Nanobody substitutions against an ArnR1-like winged helix-turn-helix protein

A tryptophan at the start of a proline-rich loop is the most distinctive residue of this site, which also takes in several neighbouring helices. The target is an ArnR1-like winged helix-turn-helix domain-containing protein from unclassified Lentisphaerota, possibly just one domain of it, and the binder is a 117-residue nanobody. Every structure and outcome here comes from computation, and no affinity has been measured.

Target sequence: MVRGRDKSSSEWPPLPTRPTDAGGGGGAISAERLFQEQVAQLNETHFLVLLWAAQGEDRRIRYNITNVFDDLKSAGVTRTKQTAVAAVDALHVLRFVTVREEGNRKNIYITRYGAKALEALVVGGAFTSRRSAFVEGQ

Starting nanobody: QVQLQESGGGLVEAGGSLRLSCLGSGLTPSVPQIGWFRQAPGKEREFVASISYTGRYTNYADSVKGRFTISRDNAKNTVYLQMSSLKPEDTAVYYCAGKRIFLSDVWGQGTQVTVSS

Modelled complex:
Amino acid sequence: MVRGRDKSSSEWPPLPTRPTDAGGGGGAISAERLFQEQVAQLNETHFLVLLWAAQGEDRRIRYNITNVFDDLKSAGVTRTKQTAVAAVDALHVLRFVTVREEGNRKNIYITRYGAKALEALVVGGAFTSRRSAFVEGQ
Amino acid sequence: QVQLQESGGGLVEAGGSLRLSCLGSGLTPSVPQIGWFRQAPGKEREFVASISYTGRYTNYADSVKGRFTISRDNAKNTVYLQMSSLKPEDTAVYYCAGKRIFLSDVWGQGTQVTVSS
């Protein structure tokens, strides 16, 4: 019998798909319902941008818009920079990321709202997590 | 880098309570779950409870539901396990663990909890 451990993801039961502290909504759209609807509109490109921005912060690696495009292209998600820029812009408008000019680079940082969105997407399981070729190569 | 340090273990009589603490450094959204596992002598390590990075999602093993509560205080970088109605079968080394999306889990050193009858 082999006593090795794999990546350990199989030892963690799945989180429930509904948040423990979900708020109730009245007859109008509540903030929680609006948030869930916004997250439901995010696609794989948005998911990967959030994930890789978080990965970069975890490793203290600056992650800019050019890195996003290169990683999306390497992952086969898009071949156009326009798609990468549009995804970052959408996440910025939703306040899920901020973009900061640091030197001659526009670096991308996940916000607390972006962290909630990323978490909901991971829990929902619609998209496969992929590594950033850029962050892995640093 | 993520580092985890447990505290709060000890000896307690059956029916008693303890609160375990897990001080984490380097926690980011790329650590989607933090939680507790336990291992009794001669047994396999088993899941106890977990909480998501934001605190919005929690999960519990059936054997501890209703008796244990997991929580976190992000200002203090600390995850808590409030254990109540303790039973002798809860005796184990309790480990804080963090699930990382692309890397192996991070583990603390463990803290002993002993429940006497």
């Amino acid at each position: 019998m082999v006593r090795g451990r794999d990546k350990s993801s199989s030892e963690w039961p799945p989180l429930p798909t509904r948040p423990t502290d979900a708020g109730g909504g009245g007859g109008a759209i509540s903030a929680e319902r609006l948030f869930q609807e916004q997250v439901a509109q995010l696609n794989e490109t948005h998911f990967l941008v959030l994930l890789w921005a978080a990965q970069g912060e975890d490793r203290r690696i600056r992650y800019n818009i050019t890195n996003v495009f290169d990683d999306l292209k390497s992952a086969g998600v898009t071949r156009t920079k326009q798609t990468a820029v549009a995804a970052v812009d959408a996440l910025h408008v939703l306040r899920f990321v901020t973009v900061r000019e640091e030197g001659n680079r526009k670096n991308i940082y996940i916000t607390r709202y972006g962290a909630k969105a990323l978490e909901a997407l991971v829990v929902g399981g619609a998209f496969t997590s992929r590594r950033s070729a850029f962050v892995e190569g640093q | 880098q993520v580092q985890l340090q447990e505290s709060g273990g000890g000896l307690v009589e059956a029916g008693g309570s303890l609160r375990l603490s897990c001080l984490g450094s380097g926690l980011t959204p790329s650590v989607p779950q933090i939680g507790w596992f336990r291992q009794a002598p001669g047994k396999e390590r088993e899941f106890v409870a977990s909480i998501s990075y934001t605190g919005r999602y929690t999960n519990y093993a059936d054997s501890v539901k209703g008796r244990f509560t997991i929580s976190r205080d992000n200002a203090k970088n600390t995850v808590y396990l409030q254990m109540s109605s303790l039973k002798p079968e809860d005796t184990a080394v309790y480990y804080c663990a963090g699930k990382r999306i692309f890397l192996s889990d991070v583990w603390g050193q463990g803290t002993q909890v002993t429940v006497s009858s």

Numbering runs sequentially along each chain, without an antibody scheme. In the starting model, nanobody framework and CDR residues gather around the target's Trp12. CDR1 reaches the target's Asp58, CDR2 its Glu119, and CDR3 its Leu51 and Arg131. All substitutions are in the nanobody, and each mutant is made from and compared with the running best, initially the starting design.

Mutant 1. Gln33Arg in CDR1 with Lys99Asp in CDR3 is predicted to be harmful. Both original side chains lie against the target's Trp12, and Gln33 also meets its Leu15. The mutant has no reliable placement on the target. A new charge beside these nonpolar residues may be costly, as may losing the long lysine chain against the ring, but the two effects cannot be separated.

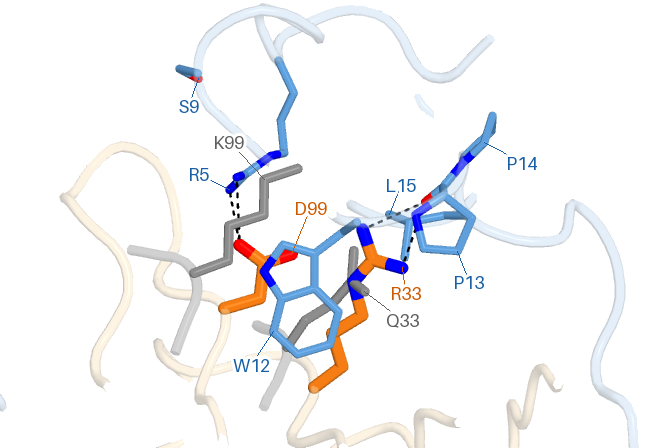
Gln33Arg and Lys99Asp near the target's Trp12 and Leu15, with old side chains gray, new ones orange and target residues blue. The close-ups each come from a single predicted structure, whose polar contacts are dashed; some don't hold up in repeat predictions, and the text doesn't count them.

Mutant 2. Ser104Tyr in CDR3 is predicted to be harmful. The serine makes no consistent contact with the target, yet with tyrosine the model cannot settle on a binding mode. Lost contacts do not explain this; the large ring may crowd the interface or reshape CDR3.

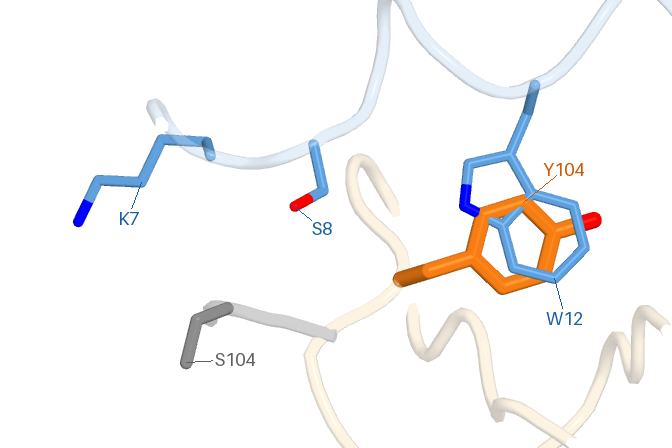
Ser104Tyr laid onto the earlier design's pose, with the target's Lys7, Ser8 and Trp12.

Mutant 3. Phe102Gly in CDR3 is predicted to be harmless, leaving the design about level. Phe102 rests against the target's Leu51, Gln55, Arg130 and Arg131, and its backbone hydrogen-bonds to Arg131. Glycine only grazes Ser129 and Arg131, while the backbone of nanobody Ile101 gains a hydrogen bond to the target's Gln55. The ring appears dispensable despite its contacts. The starting design remains the running best.

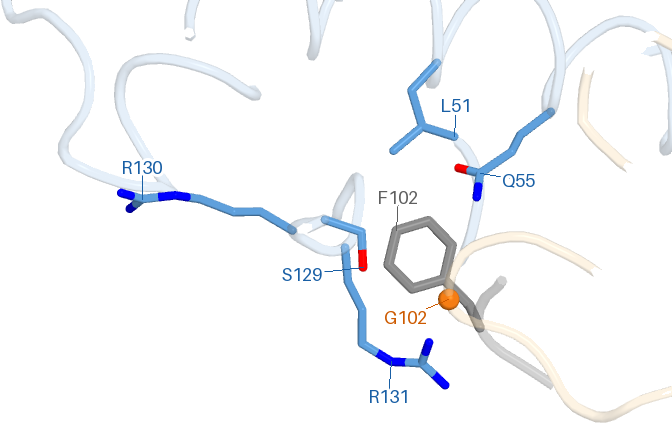
Phe102Gly beside the target's Leu51, Gln55 and Ser129 to Arg131.

Mutant 4. Combining Pro29Lys in CDR1 with Tyr53Arg in CDR2 is predicted to be harmful. Both original residues contact the target's Ala115, and the Tyr53 backbone hydrogen-bonds to its Glu119. The mutant's position is uncertain. Long, charged side chains may cover a small nonpolar residue poorly, and losing proline may loosen CDR1, but either substitution could be responsible.

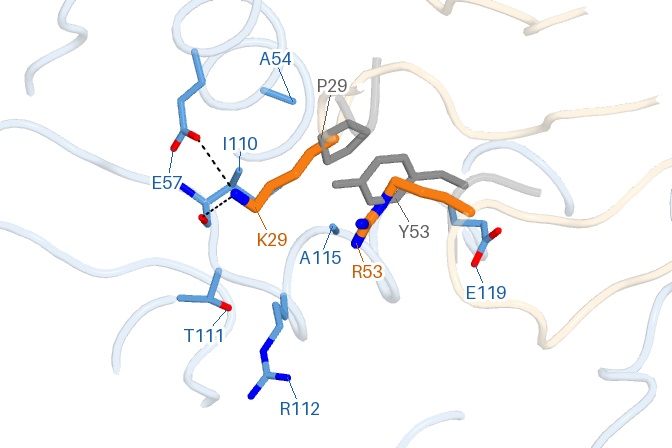
Pro29Lys and Tyr53Arg near the target's Arg112, Ala115 and Glu119.

Mutant 5. Ser52Tyr in CDR2 is predicted to be harmful. The serine sits against the target's Glu119 and hydrogen-bonds to it, whereas the tyrosine mutant yields no dependable complex. Tyrosine keeps a hydroxyl but carries it much farther from the backbone, probably too far for this close contact.

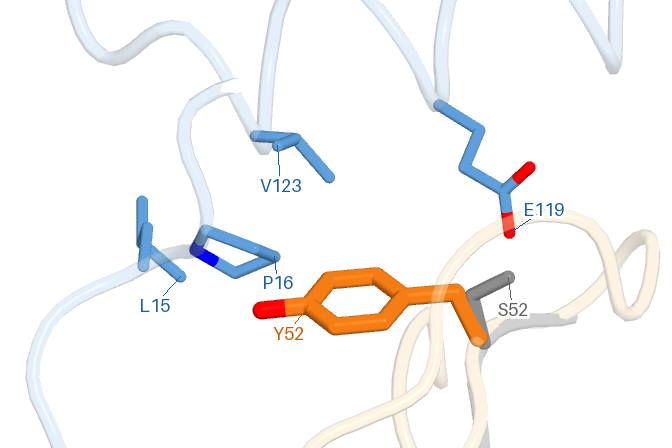
Ser52Tyr with the target's Leu15, Pro16, Glu119 and Val123.

Mutant 6. The milder Ser52Asn is also predicted to be harmful. Asparagine can donate hydrogen bonds, but no trustworthy arrangement replaces the serine's bond to the target's Glu119. Together with the tyrosine result, this suggests that the position needs serine's small size and short reach, beyond polarity alone.

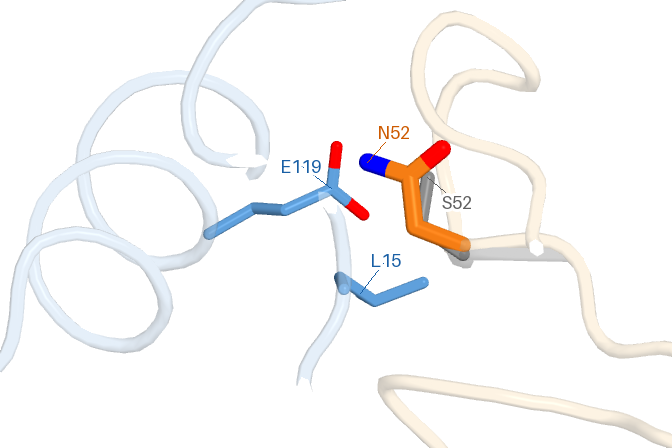
Ser52Asn laid onto the earlier design's pose, with the target's Leu15 and Glu119.

Mutant 7. Leu103Thr in CDR3 is predicted to be harmless, with no real gain or loss. Leucine only brushes the target's Arg59 and Arg131, and threonine just brushes Arg131. Neither seems to contribute much at this edge of the interface, and the substitution is not carried forward.

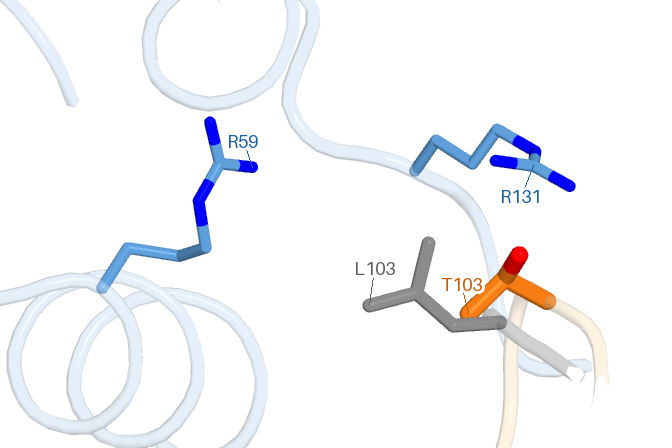
Leu103Thr near the target's Arg59 and Arg131.

Mutant 8. Ser30Thr in CDR1 is predicted to be helpful and becomes the running best. Serine contacts and hydrogen-bonds to the target's Asp58. Threonine keeps that contact and adds Ala54, though the hydrogen bond is absent from this particular model. Its extra methyl group plausibly fits against the helix, outweighing the contacts lost between nanobody Tyr53 and target Ala115 and between nanobody Phe102 and target Arg130.

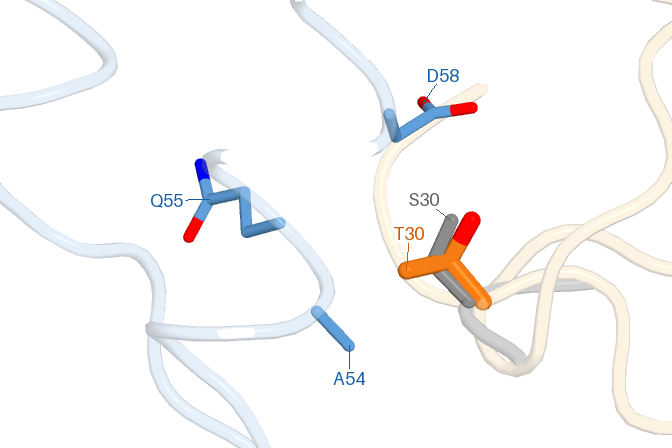
Ser30Thr against the target's Ala54, Gln55 and Asp58.

Mutant 9. Gln33Phe in CDR1 with Leu103Tyr in CDR3 is predicted to be helpful, and both are carried forward. Phenylalanine keeps the glutamine's contacts with the target's Trp12 and Leu15 and extends to Val123, while nanobody Pro32 gains target Val122. Tyr103 lightly touches the target's Arg59, Arg131 and Glu136, where leucine had no stable contact. Nanobody Phe37, Tyr57 and Asp105 lose packing against target Glu11, Leu15 and Trp12, respectively. An aromatic ring suits the nonpolar patch at position 33, but the gain belongs to the pair, since neither is tested alone.

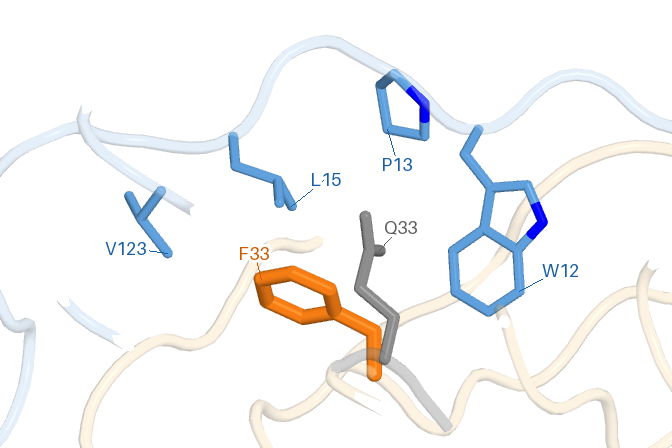
Gln33Phe among the target's Trp12, Pro13, Leu15 and Val123.

Mutant 10. Arg56Trp in CDR2 is predicted to be harmful. Arginine forms a salt bridge with the target's Glu32, despite lying near the like-charged Lys116. Tryptophan retains contact with Pro19 and Lys116 and the backbone hydrogen bond to Thr20, but can only rest against Glu32. Losing the charge pair is a likely cost. Contacts also shift elsewhere: nanobody Pro32 leaves target Val122, and a new salt bridge from nanobody Arg45 to target Glu11 does not compensate.

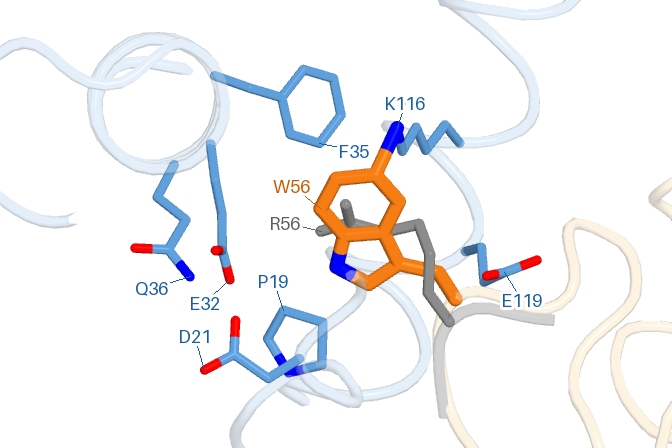
Arg56Trp with the target's Pro19, Glu32 and Lys116.

Mutant 11. Thr30Lys in CDR1 with Ala97Asp at the base of CDR3 is predicted to be very harmful. In the running best, Thr30 contacts the target's Ala54 and hydrogen-bonds to Asp58, while Ala97 lies against its Trp12. No convincing complex emerges for the mutant. Lysine could in principle pair with Asp58 but may be too long, and aspartate may bury a charge beside the tryptophan. Their separate costs are unknown.

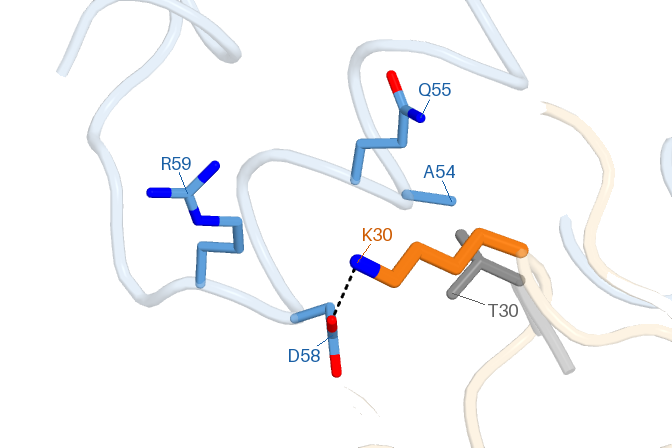
Thr30Lys near the target's Ala54, Gln55, Asp58 and Arg59.

Mutant 12. Phe102Gly, now alongside Thr30, Phe33 and Tyr103, is predicted to be helpful and joins the running best. The ring's contacts with the target's Leu51, Gln55 and Arg131 disappear, but this time the backbone hydrogen bond to Arg131 survives. Nanobody Thr30, Tyr57 and Ile101 gain target Gln55, Pro16 and Leu118, respectively, while nanobody Asn59 loses its bond to the target's Pro14 backbone and Ala97 eases away from Trp12. Removing the ring may let neighbouring residues settle closer. The same substitution made no difference in mutant 3, so its value seems to depend on its surroundings.

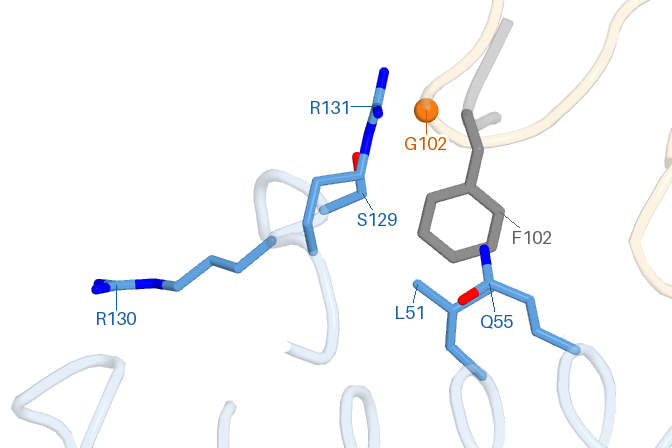
Phe102Gly with the target's Leu51, Gln55, Arg130 and Arg131.

Mutant 13. Ile34Leu in CDR1 with Gly98Trp in CDR3 is predicted to be strongly harmful. Both positions make only marginal contact with the target's Trp12 before and after, and nanobody Ala97 even regains its contact with that ring. The contacts do not account for the drop. One possibility is that either substitution disturbs the nanobody's own packing beneath its loops.

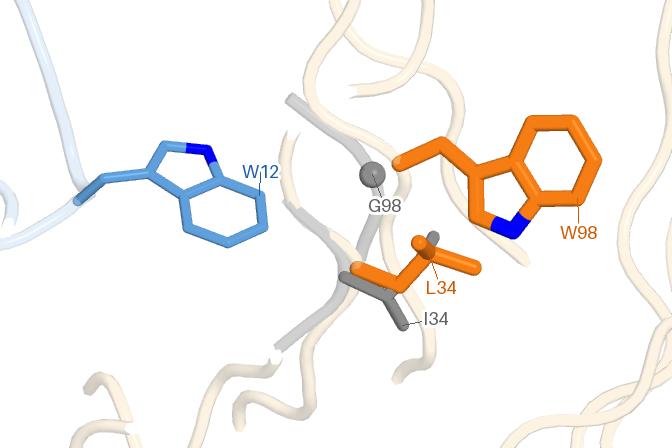
Ile34Leu and Gly98Trp beside the target's Trp12.

Mutant 14. Thr30Ser with Phe33Arg, both in CDR1, is predicted to be harmful by a wide margin. Serine keeps the target's Ala54 and Gln55 but loses the hydrogen bond to Asp58. Arginine stays against the target's Trp12 and Leu15 and bonds to the Pro13 backbone, but gives up Pro16 and Val123. Nanobody Thr28 and Pro29 pick up contacts around target Ala54, while Ser52 and Ile101 lose packing against target Glu119 and Leu118. A charge probably suits the nonpolar patch poorly, consistent with mutant 1, although reversing the helpful Ser30Thr may also contribute.

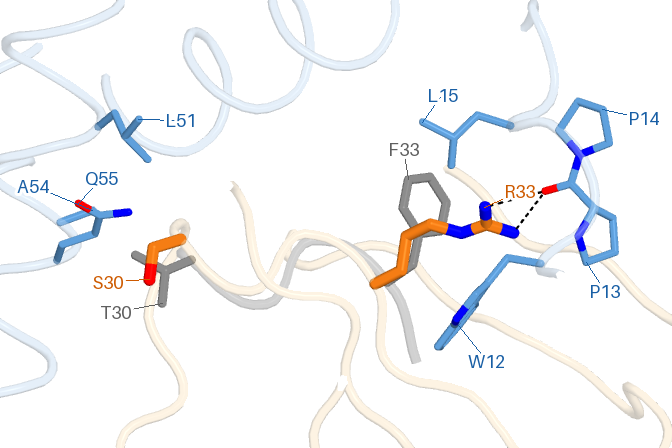
Thr30Ser and Phe33Arg with the target's Trp12, Pro13, Leu15, Ala54 and Gln55.

Mutant 15. Arg56Thr in CDR2 with Ala97Ser in CDR3 is predicted to be harmful. Threonine keeps the target's Pro19 and makes a backbone hydrogen bond to Thr20, but loses the Glu32 salt bridge and the Lys116 contact. Ser97 moves against the target's Trp12 and hydrogen-bonds to it, while nanobody Asp105 loses its own bond to that residue. The missing salt bridge echoes mutant 10, though Ser97 may share the cost.

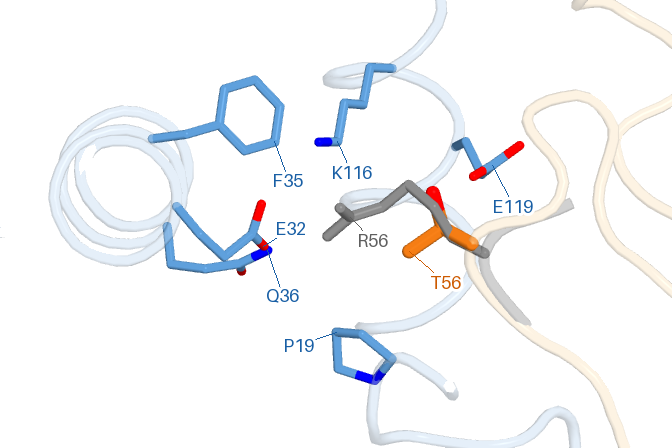
Arg56Thr with the target's Pro19, Glu32 and Lys116.

The best design overall is mutant 12, carrying Ser30Thr, Gln33Phe, Phe102Gly and Leu103Tyr. It is predicted to be far better than the start, and its interface is modelled with confidence.

Final nanobody: QVQLQESGGGLVEAGGSLRLSCLGSGLTPTVPFIGWFRQAPGKEREFVASISYTGRYTNYADSVKGRFTISRDNAKNTVYLQMSSLKPEDTAVYYCAGKRIGYSDVWGQGTQVTVSS

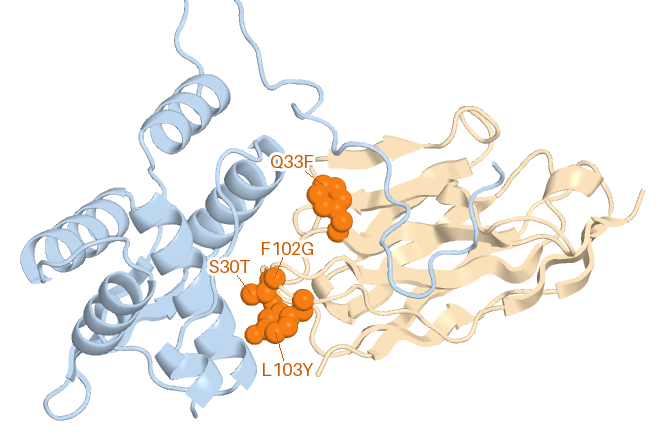
The whole final complex, with the target pale blue, the nanobody pale orange and the side chains that differ from the start as orange spheres.

The predictions favor a binder that encloses the target's Trp12, here with Phe33, Phe37, Ser50 and Lys99 and a hydrogen bond from Asp105. An aromatic side chain at nanobody position 33 suits the patch running on to the target's Leu15, Pro16 and Val123. On the helices, the models favor short hydroxyl side chains: Thr28 and Thr30 for the target's Asp58, and Ser52 and Thr54 for its Glu119. They also favor a positive charge at nanobody position 56, facing the target's Glu32.

In CDR3, the preferred design has nonpolar Ile101 against the target's Leu51, Leu118 and Val122, Gly102 offering its backbone to target Arg131, and Tyr103 hydrogen-bonding to target Glu136. The predictions argue against enlarging nanobody Ser52, putting a large ring at 104 or replacing Arg56 with a neutral residue. On the weaker evidence of paired substitutions, they also discourage new charges at 29, 30, 33, 53 and 97, an acidic residue at 99, and repacking positions 34 and 98.